The target is the putative pre-16S rRNA nuclease from Candidatus Azambacteria.

Target sequence: MKYLGIDYGEKRIGIAVSDDNGMIAFPHATIENISSTLAEIKKICDAEKPVQIVIGMPMLIGEVSPFMRTIRMFGDALARFVQIPVVYENEIFTTKMATRDGAKKNTLDQSSAALILQSWIDRNRKKE

Starting nanobody, numbered sequentially along the chain: EVQLVESGGGLVQAGGSLRLSCVASGIDVALSIIAWYRQPPGNERDWVATIFLDDTDYADSVKGRFTVSRDNAKNTLYLQMNSLEPEDTATYYCWDEQGGIWGQGTLVTVSS

This is the structural model for those sequences.
Amino acid sequence: MKYLGIDYGEKRIGIAVSDDNGMIAFPHATIENISSTLAEIKKICDAEKPVQIVIGMPMLIGEVSPFMRTIRMFGDALARFVQIPVVYENEIFTTKMATRDGAKKNTLDQSSAALILQSWIDRNRKKE
Amino acid sequence: EVQLVESGGGLVQAGGSLRLSCVASGIDVALSIIAWYRQPPGNERDWVATIFLDDTDYADSVKGRFTVSRDNAKNTLYLQMNSLEPEDTATYYCWDEQGGIWGQGTLVTVSS
């Protein structure tokens, strides 16, 4: 049972994929955040066949920001587009979110996606 | 080159309506995440609404009064503004979120 992790950024999107047993998250790719993004993610989903997508959500105390609304809108559209359920994971790495931009290396974004996905895997495993 | 051009602003009485347009080139609005923002005089830009595919989202202050829509054949977004209040006075911008591109803005003035 394989999972997909997403670190959604304004300019770039980090992608992570778990092992076949859903225990360990690995960095997979960084893609541009452009109009073809849903199609690019669908190609990854078609190849890797995840059963669950996990998208990082930068949780803030208080008012929901426009960026948080965009992440939800993107994730909900992605779920319909690929027919795979999406859940949102509260991010514990606010420093990585604050330093993320288009000038960073692609490896940083996909490493952040792996941290998000691993955090979700660990929490769901501990519920057992 | 991505370019967004807003139009349709003007002076309107409180309780009135206006429709703003955002004509895009260099992107396909049907596949893009596009938002409307507004900047009241002397203030920061505030988010108004976002459209992506068939989904829309609105700021609480405009919910039920404003509607965003899209005409894919004209590569154009619309913001229908009803029941306008003086607090809606602002320069309105459309924004291509994925490209980080702003339009030049169109001024809406709502008189009491």

All structures and effects on binding are computed predictions, not measured results.

## Candidate 1: T50W/E97L

In the starting binder, T50 in CDR2 rests against target M73, and E97 in CDR3 packs against and hydrogen-bonds to target T70. The T50W/E97L variant is predicted to be a worse binder than this parent and is not kept. It has no reliable modelled pose. Tryptophan may be too bulky beside target M73, and a leucine side chain cannot hydrogen-bond, but the two effects are not separated.

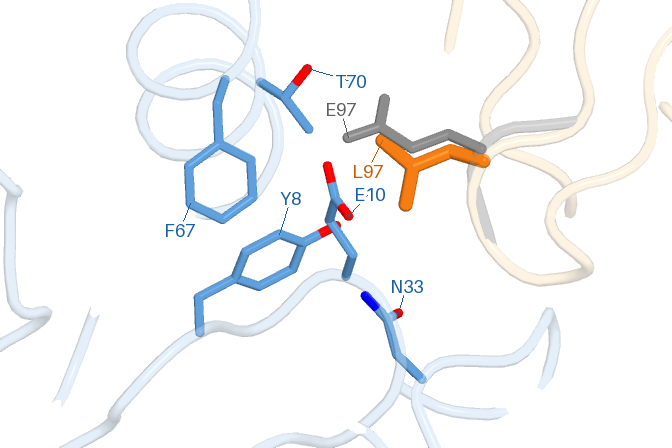
E97L laid onto the parent's pose, with the old side chain gray, the new one orange and target Y8, E10, N33, F67 and T70 blue. Only one of the repeated predictions is pictured each time, with dashes for its possible hydrogen bonds; the text counts only contacts that most of the models share.

## Candidate 2: F52Y/D54E

In CDR2, F52 covers a hydrophobic patch formed by target L38, M73, F74 and A77, while D54 makes no steady contact. F52Y/D54E is predicted to enhance affinity, and the variant becomes the parent. Y52 keeps the same partners, and E54 just reaches target R80. The longer acid may bring its charge closer to that arginine, although either mutation could account for the gain.

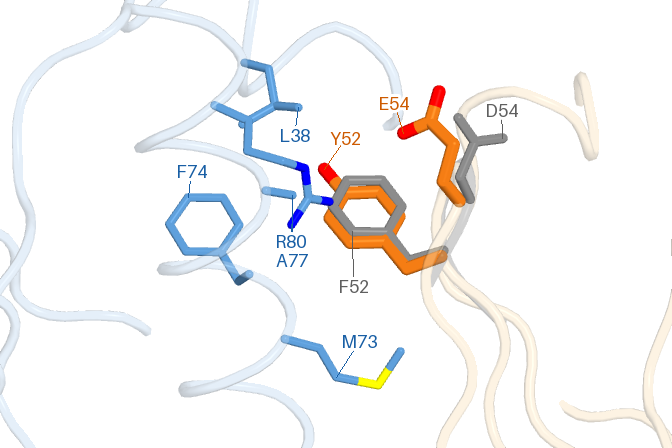
F52Y/D54E with target L38, M73, F74, A77 and R80.

## Candidate 3: G99P/G100A

Neither G99 nor G100, both in CDR3, is in steady contact with the target. Predicted binding after G99P/G100A is greatly reduced, and the parent stands. No dependable pose emerges, and direct contacts do not explain the loss. Glycine allows backbone angles that proline and alanine disfavor, so the loop may need one or both glycines to position its E97 and Q98.

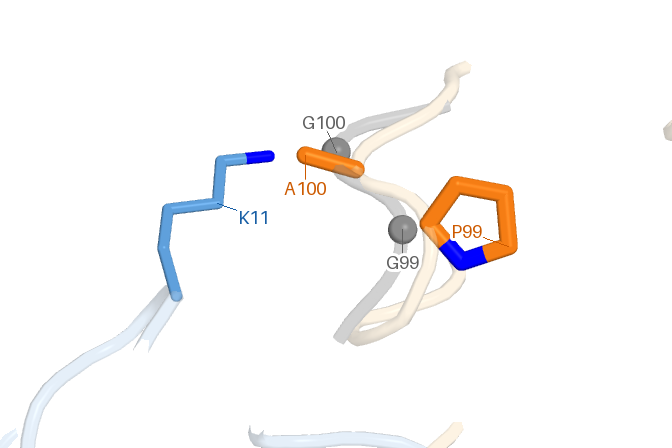
G99P/G100A laid onto the parent's pose, with target K11.

## Candidate 4: Y52F/Q98H

Binder Y52 occupies the hydrophobic patch. Q98 in CDR3 lies against target N33 and I34, hydrogen-bonding to N33 and to the I34 backbone. Introduced together, Y52F/Q98H severely impairs predicted binding and is discarded. The new side chains cannot be placed with confidence. Because the starting design accommodates F52, suspicion falls more on histidine, whose ring may not reproduce the hydrogen bonds of the glutamine amide.

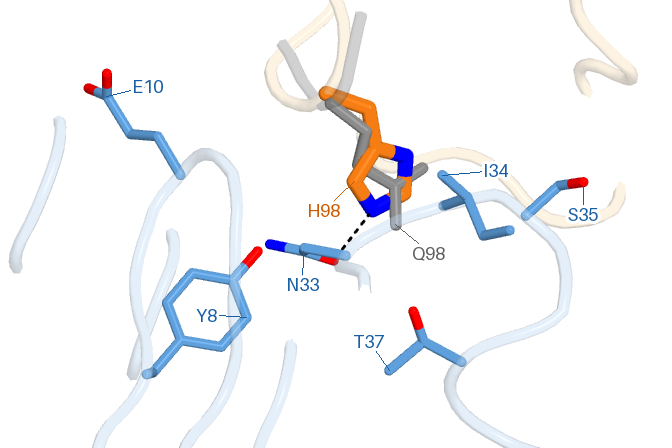
Q98H with nearby target residues, including N33, I34 and S35.

## Candidate 5: Q98N

This mutation shortens the binder side chain that bonds to target N33 and the I34 backbone by one methylene, while keeping its amide. The Q98N variant is predicted to bind far worse than the parent, so glutamine stays. The variant has no well-defined pose. An amide alone appears insufficient, and the reach of glutamine probably matters for engaging this target loop.

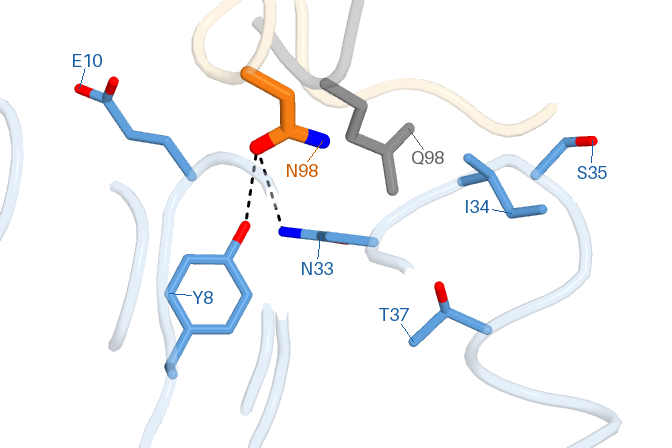
Q98N with target Y8, E10, N33, I34, S35 and T37.

## Candidate 6: Y52I/D55L

In the parent's CDR2, Y52 contacts target L38, M73, F74 and A77, and D55 forms a salt bridge with target R80. Y52I/D55L is computed to be an affinity-enhancing change, and both mutations are carried forward.

I52 touches target M73 and A77, while L55 lies along target D76, A77 and R80. Neighboring contacts also shift: binder L53 gains target L38 and A77, binder I33 moves from target T70 to F74, and framework W47 loses target P66. The aliphatic pair may let CDR2 settle more broadly against the target helices, making up for the lost ring and salt bridge.

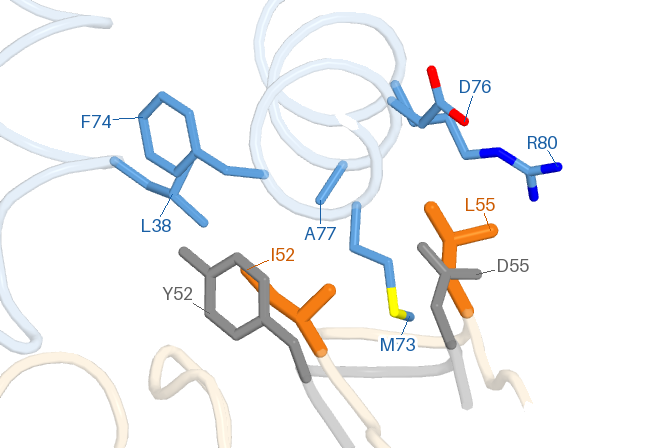
Y52I/D55L with target L38, M73, F74, D76, A77 and R80.

## Candidate 7: D28N/I33V

In CDR1, D28 grazes target S35 and I33 packs against target F74. Modelled binding after D28N/I33V is sharply reduced, and neither mutation is retained. The pose is too uncertain to assign new contacts. Valine may be too short to reach target F74, although removing the charge at binder position 28 could also contribute.

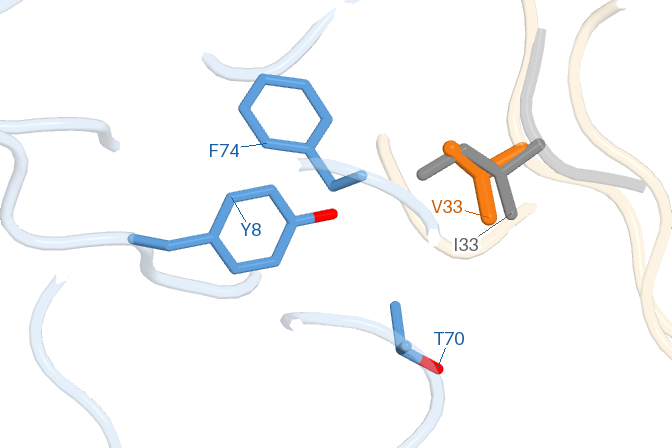
I33V with target Y8, T70 and F74.

## Candidate 8: L31H/E54L

L31 in CDR1 now rests on target F81, and E54 in CDR2 forms a salt bridge with target R80. In this binder, L31H/E54L is expected to impair binding severely, so the parent is kept. No reliable complex is obtained. Each mutation plausibly mismatches its partner: histidine brings polarity to a hydrophobic contact, and leucine removes the charge that pairs with the arginine.

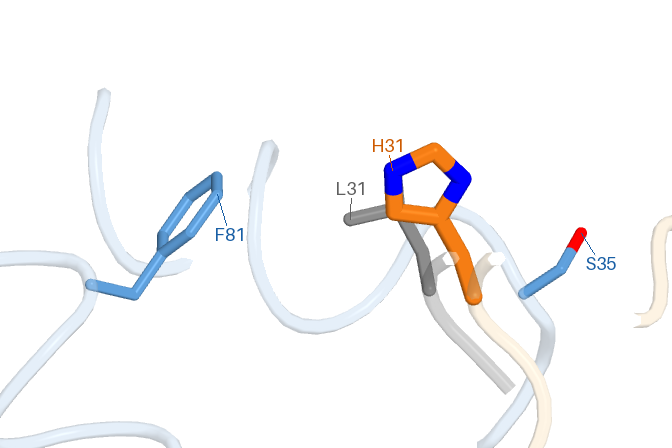
L31H with target S35 and F81.

## Candidate 9: S32R/T56A

S32 in CDR1 makes only marginal contact with target S35, as does T56 in CDR2 with target M73. The S32R/T56A variant is modelled as a much poorer binder than the parent and is dropped. Its placement is uncertain, and such light contacts do not explain so large a loss. Arginine may not fit where serine sits, or threonine may help hold CDR2 in shape.

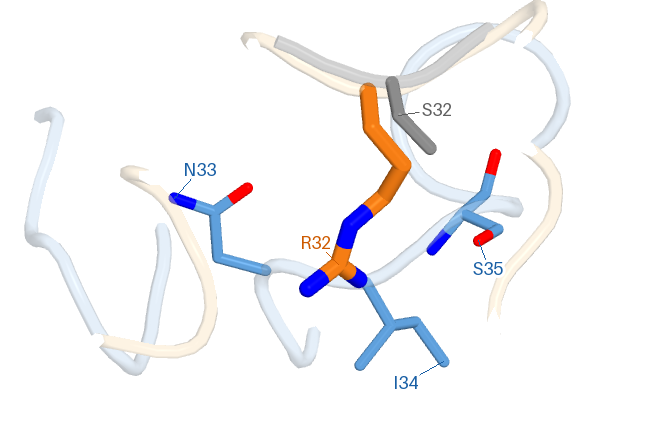
S32R with target N33, I34 and S35.

## Candidate 10: L31T/E97N

Binder L31 contacts the ring of target F81, and binder E97 hydrogen-bonds to target T70. L31T/E97N is predicted to be a strongly affinity-reducing change and is not adopted. Neither new residue can be located reliably. Threonine offers less hydrophobic surface than leucine, and asparagine is shorter than glutamate and uncharged, so either contact, or both, may suffer.

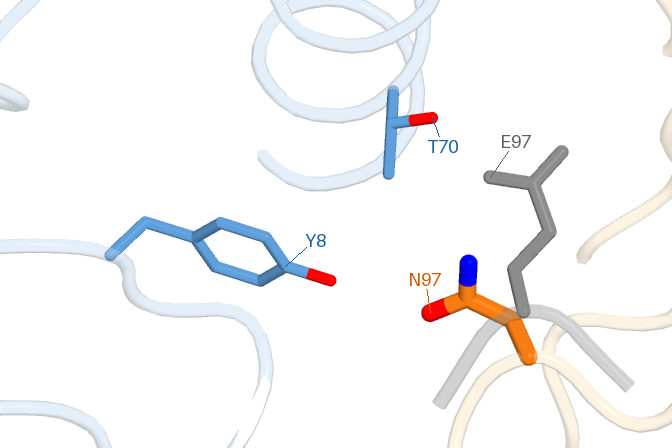
E97N with target Y8 and T70.

## Candidate 11: L31Y/D57Y

In the parent, L31 meets target F81, and D57 in CDR2 lies against target M73. Computed binding after L31Y/D57Y falls steeply, and the parent is unchanged.

Y31 leaves target F81 and only brushes target S35, while Y57 stays on target M73. Framework W47 also picks up M73, but binder I52 loses it, and binder I33 loses target F74. The larger rings may push the binder off the hydrophobic patch, though neither can be blamed individually.

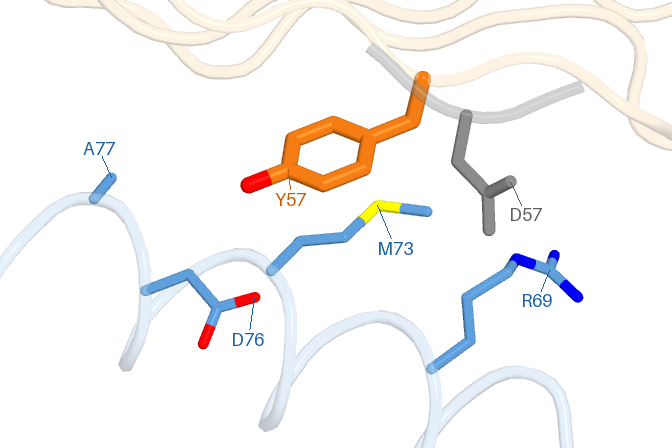
D57Y with target R69, M73, D76 and A77.

## Candidate 12: L55D

Binder L55 lies along target D76, A77 and R80, and this mutation restores the starting aspartate. On its own, L55D impairs predicted binding, so leucine is retained. D55 regains its salt bridge with target R80, and binder D57 gains one with target R72, but position 55 no longer contacts target D76 or A77. Nonpolar coverage of this helix appears to be worth more than the added ion pairs, and a carboxylate near target D76 may also be repelled.

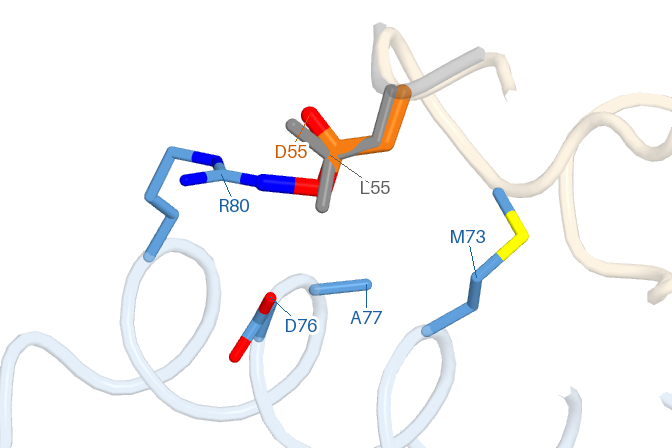
L55D with target M73, D76, A77 and R80.

## Candidate 13: D28K/Q98I

Binder D28 lightly touches target S35, while binder Q98 hydrogen-bonds to target N33 and the I34 backbone. The D28K/Q98I variant is predicted to be a far weaker binder than the parent and is set aside. It adopts no clear pose. Isoleucine cannot supply the side-chain hydrogen bonds of glutamine, which is a plausible cause given the sensitivity to Q98N, but the charge reversal in CDR1 is not tested separately.

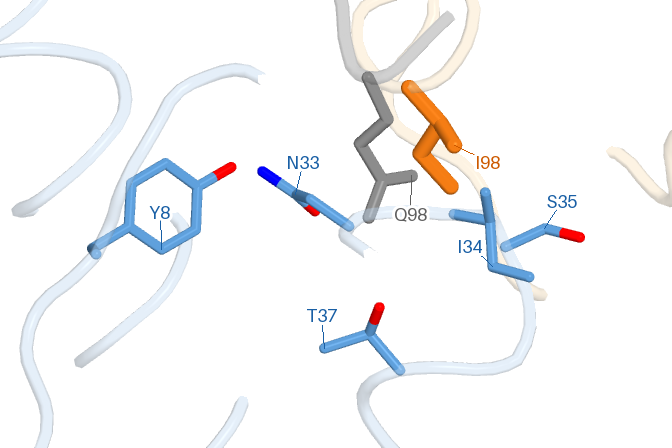
Q98I laid onto the parent's pose, with target Y8, N33, I34, S35 and T37.

## Candidate 14: S32A

This mutation removes the hydroxyl from S32 in CDR1, which only skims target S35. S32A is predicted to enhance affinity, and the variant becomes the parent. A32 makes the same marginal contact, so the contacts do not explain the gain. Alanine may favor a suitable loop shape or avoid the cost of partly burying a hydroxyl. A preference for a small residue would also fit the S32R/T56A result.

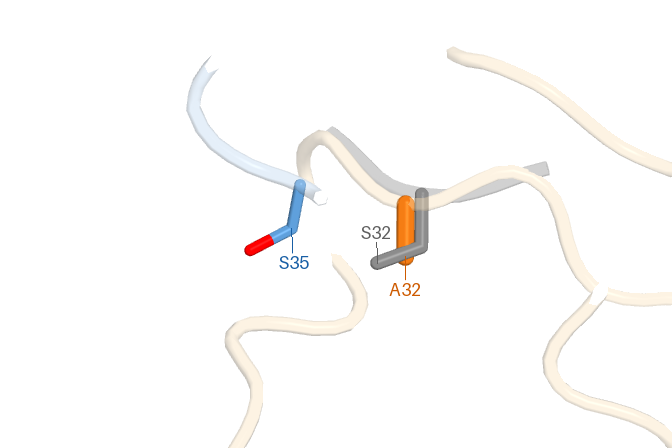
S32A with target S35.

## Candidate 15: T56S/Q98I

Binder T56 sits at the fringe of target M73, and binder Q98 retains its packing and hydrogen bonds with target N33 and I34. Expected binding after T56S/Q98I is much lower, and the parent stands. The model gives no trustworthy pose. T56S removes only a methyl group, so loss of the glutamine amide is the likelier cause, although Q98I is again not isolated.

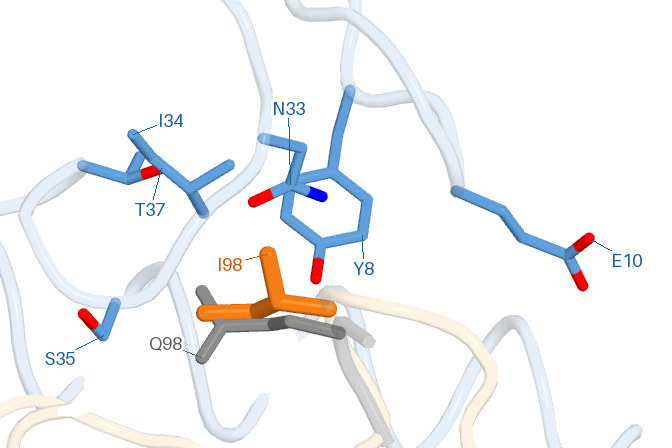
Q98I with target Y8, E10, N33, I34, S35 and T37.

## Candidate 16: E97R

E97 in CDR3 lies against target T70 and hydrogen-bonds to it. When introduced into this binder, E97R impairs modelled binding and is not kept. R97 still touches target T70 and forms a salt bridge with target E10, while binder D57 gains one with target R69. However, the hydrogen bond to T70 disappears, as does the contact between binder I33 and target F74. As with L55D, new ion pairs appear not to repay the contacts given up.

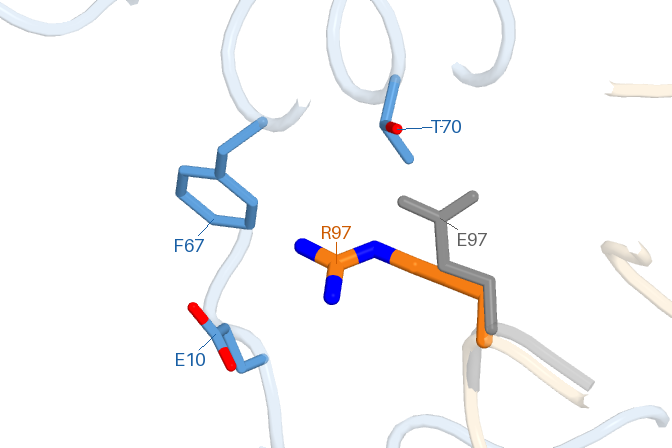
E97R with target E10, F67 and T70.

## Final design and target preferences

The best design is candidate 14, which carries S32A/F52I/D54E/D55L relative to the start. It is predicted to bind far better than the starting nanobody, with moderate confidence in the modelled interface.

Final sequence: EVQLVESGGGLVQAGGSLRLSCVASGIDVALAIIAWYRQPPGNERDWVATIILELTDYADSVKGRFTVSRDNAKNTLYLQMNSLEPEDTATYYCWDEQGGIWGQGTLVTVSS

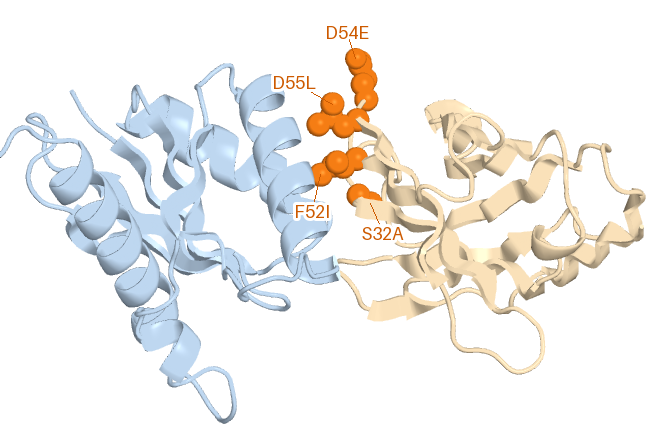
The final complex, with the target pale blue, the binder pale orange and side chains that differ from the start as orange spheres.

The predictions favor aliphatic side chains against the target's helices. In the final model, binder I52 covers target L38, M73, F74 and A77, binder L53 meets target L38, A77 and F81, and binder L55 lies on target D76 and A77. CDR1 extends this surface with L31 on target F81 and I33 on target F74, and a small alanine is preferred between them. Binder T50 and D57 flank target M73, and framework W47 rests on target R69.

Around this core, the favored polar residues are long: binder Q98 for target N33 and the I34 backbone, binder E97 for target T70, and binder E54 for target R80.

Single mutations in the binder argue most directly against shortening Q98, reversing the charge of E97 or returning L55 to aspartate. Paired mutations suggest, less certainly, avoiding bulky residues at positions 32, 50 and 57, polar replacements for L31, a shorter side chain at 33, and stiffening of G99 and G100. Overall, the predictions favor preserving hydrophobic packing and the CDR3 hydrogen bonds over adding salt bridges at their expense.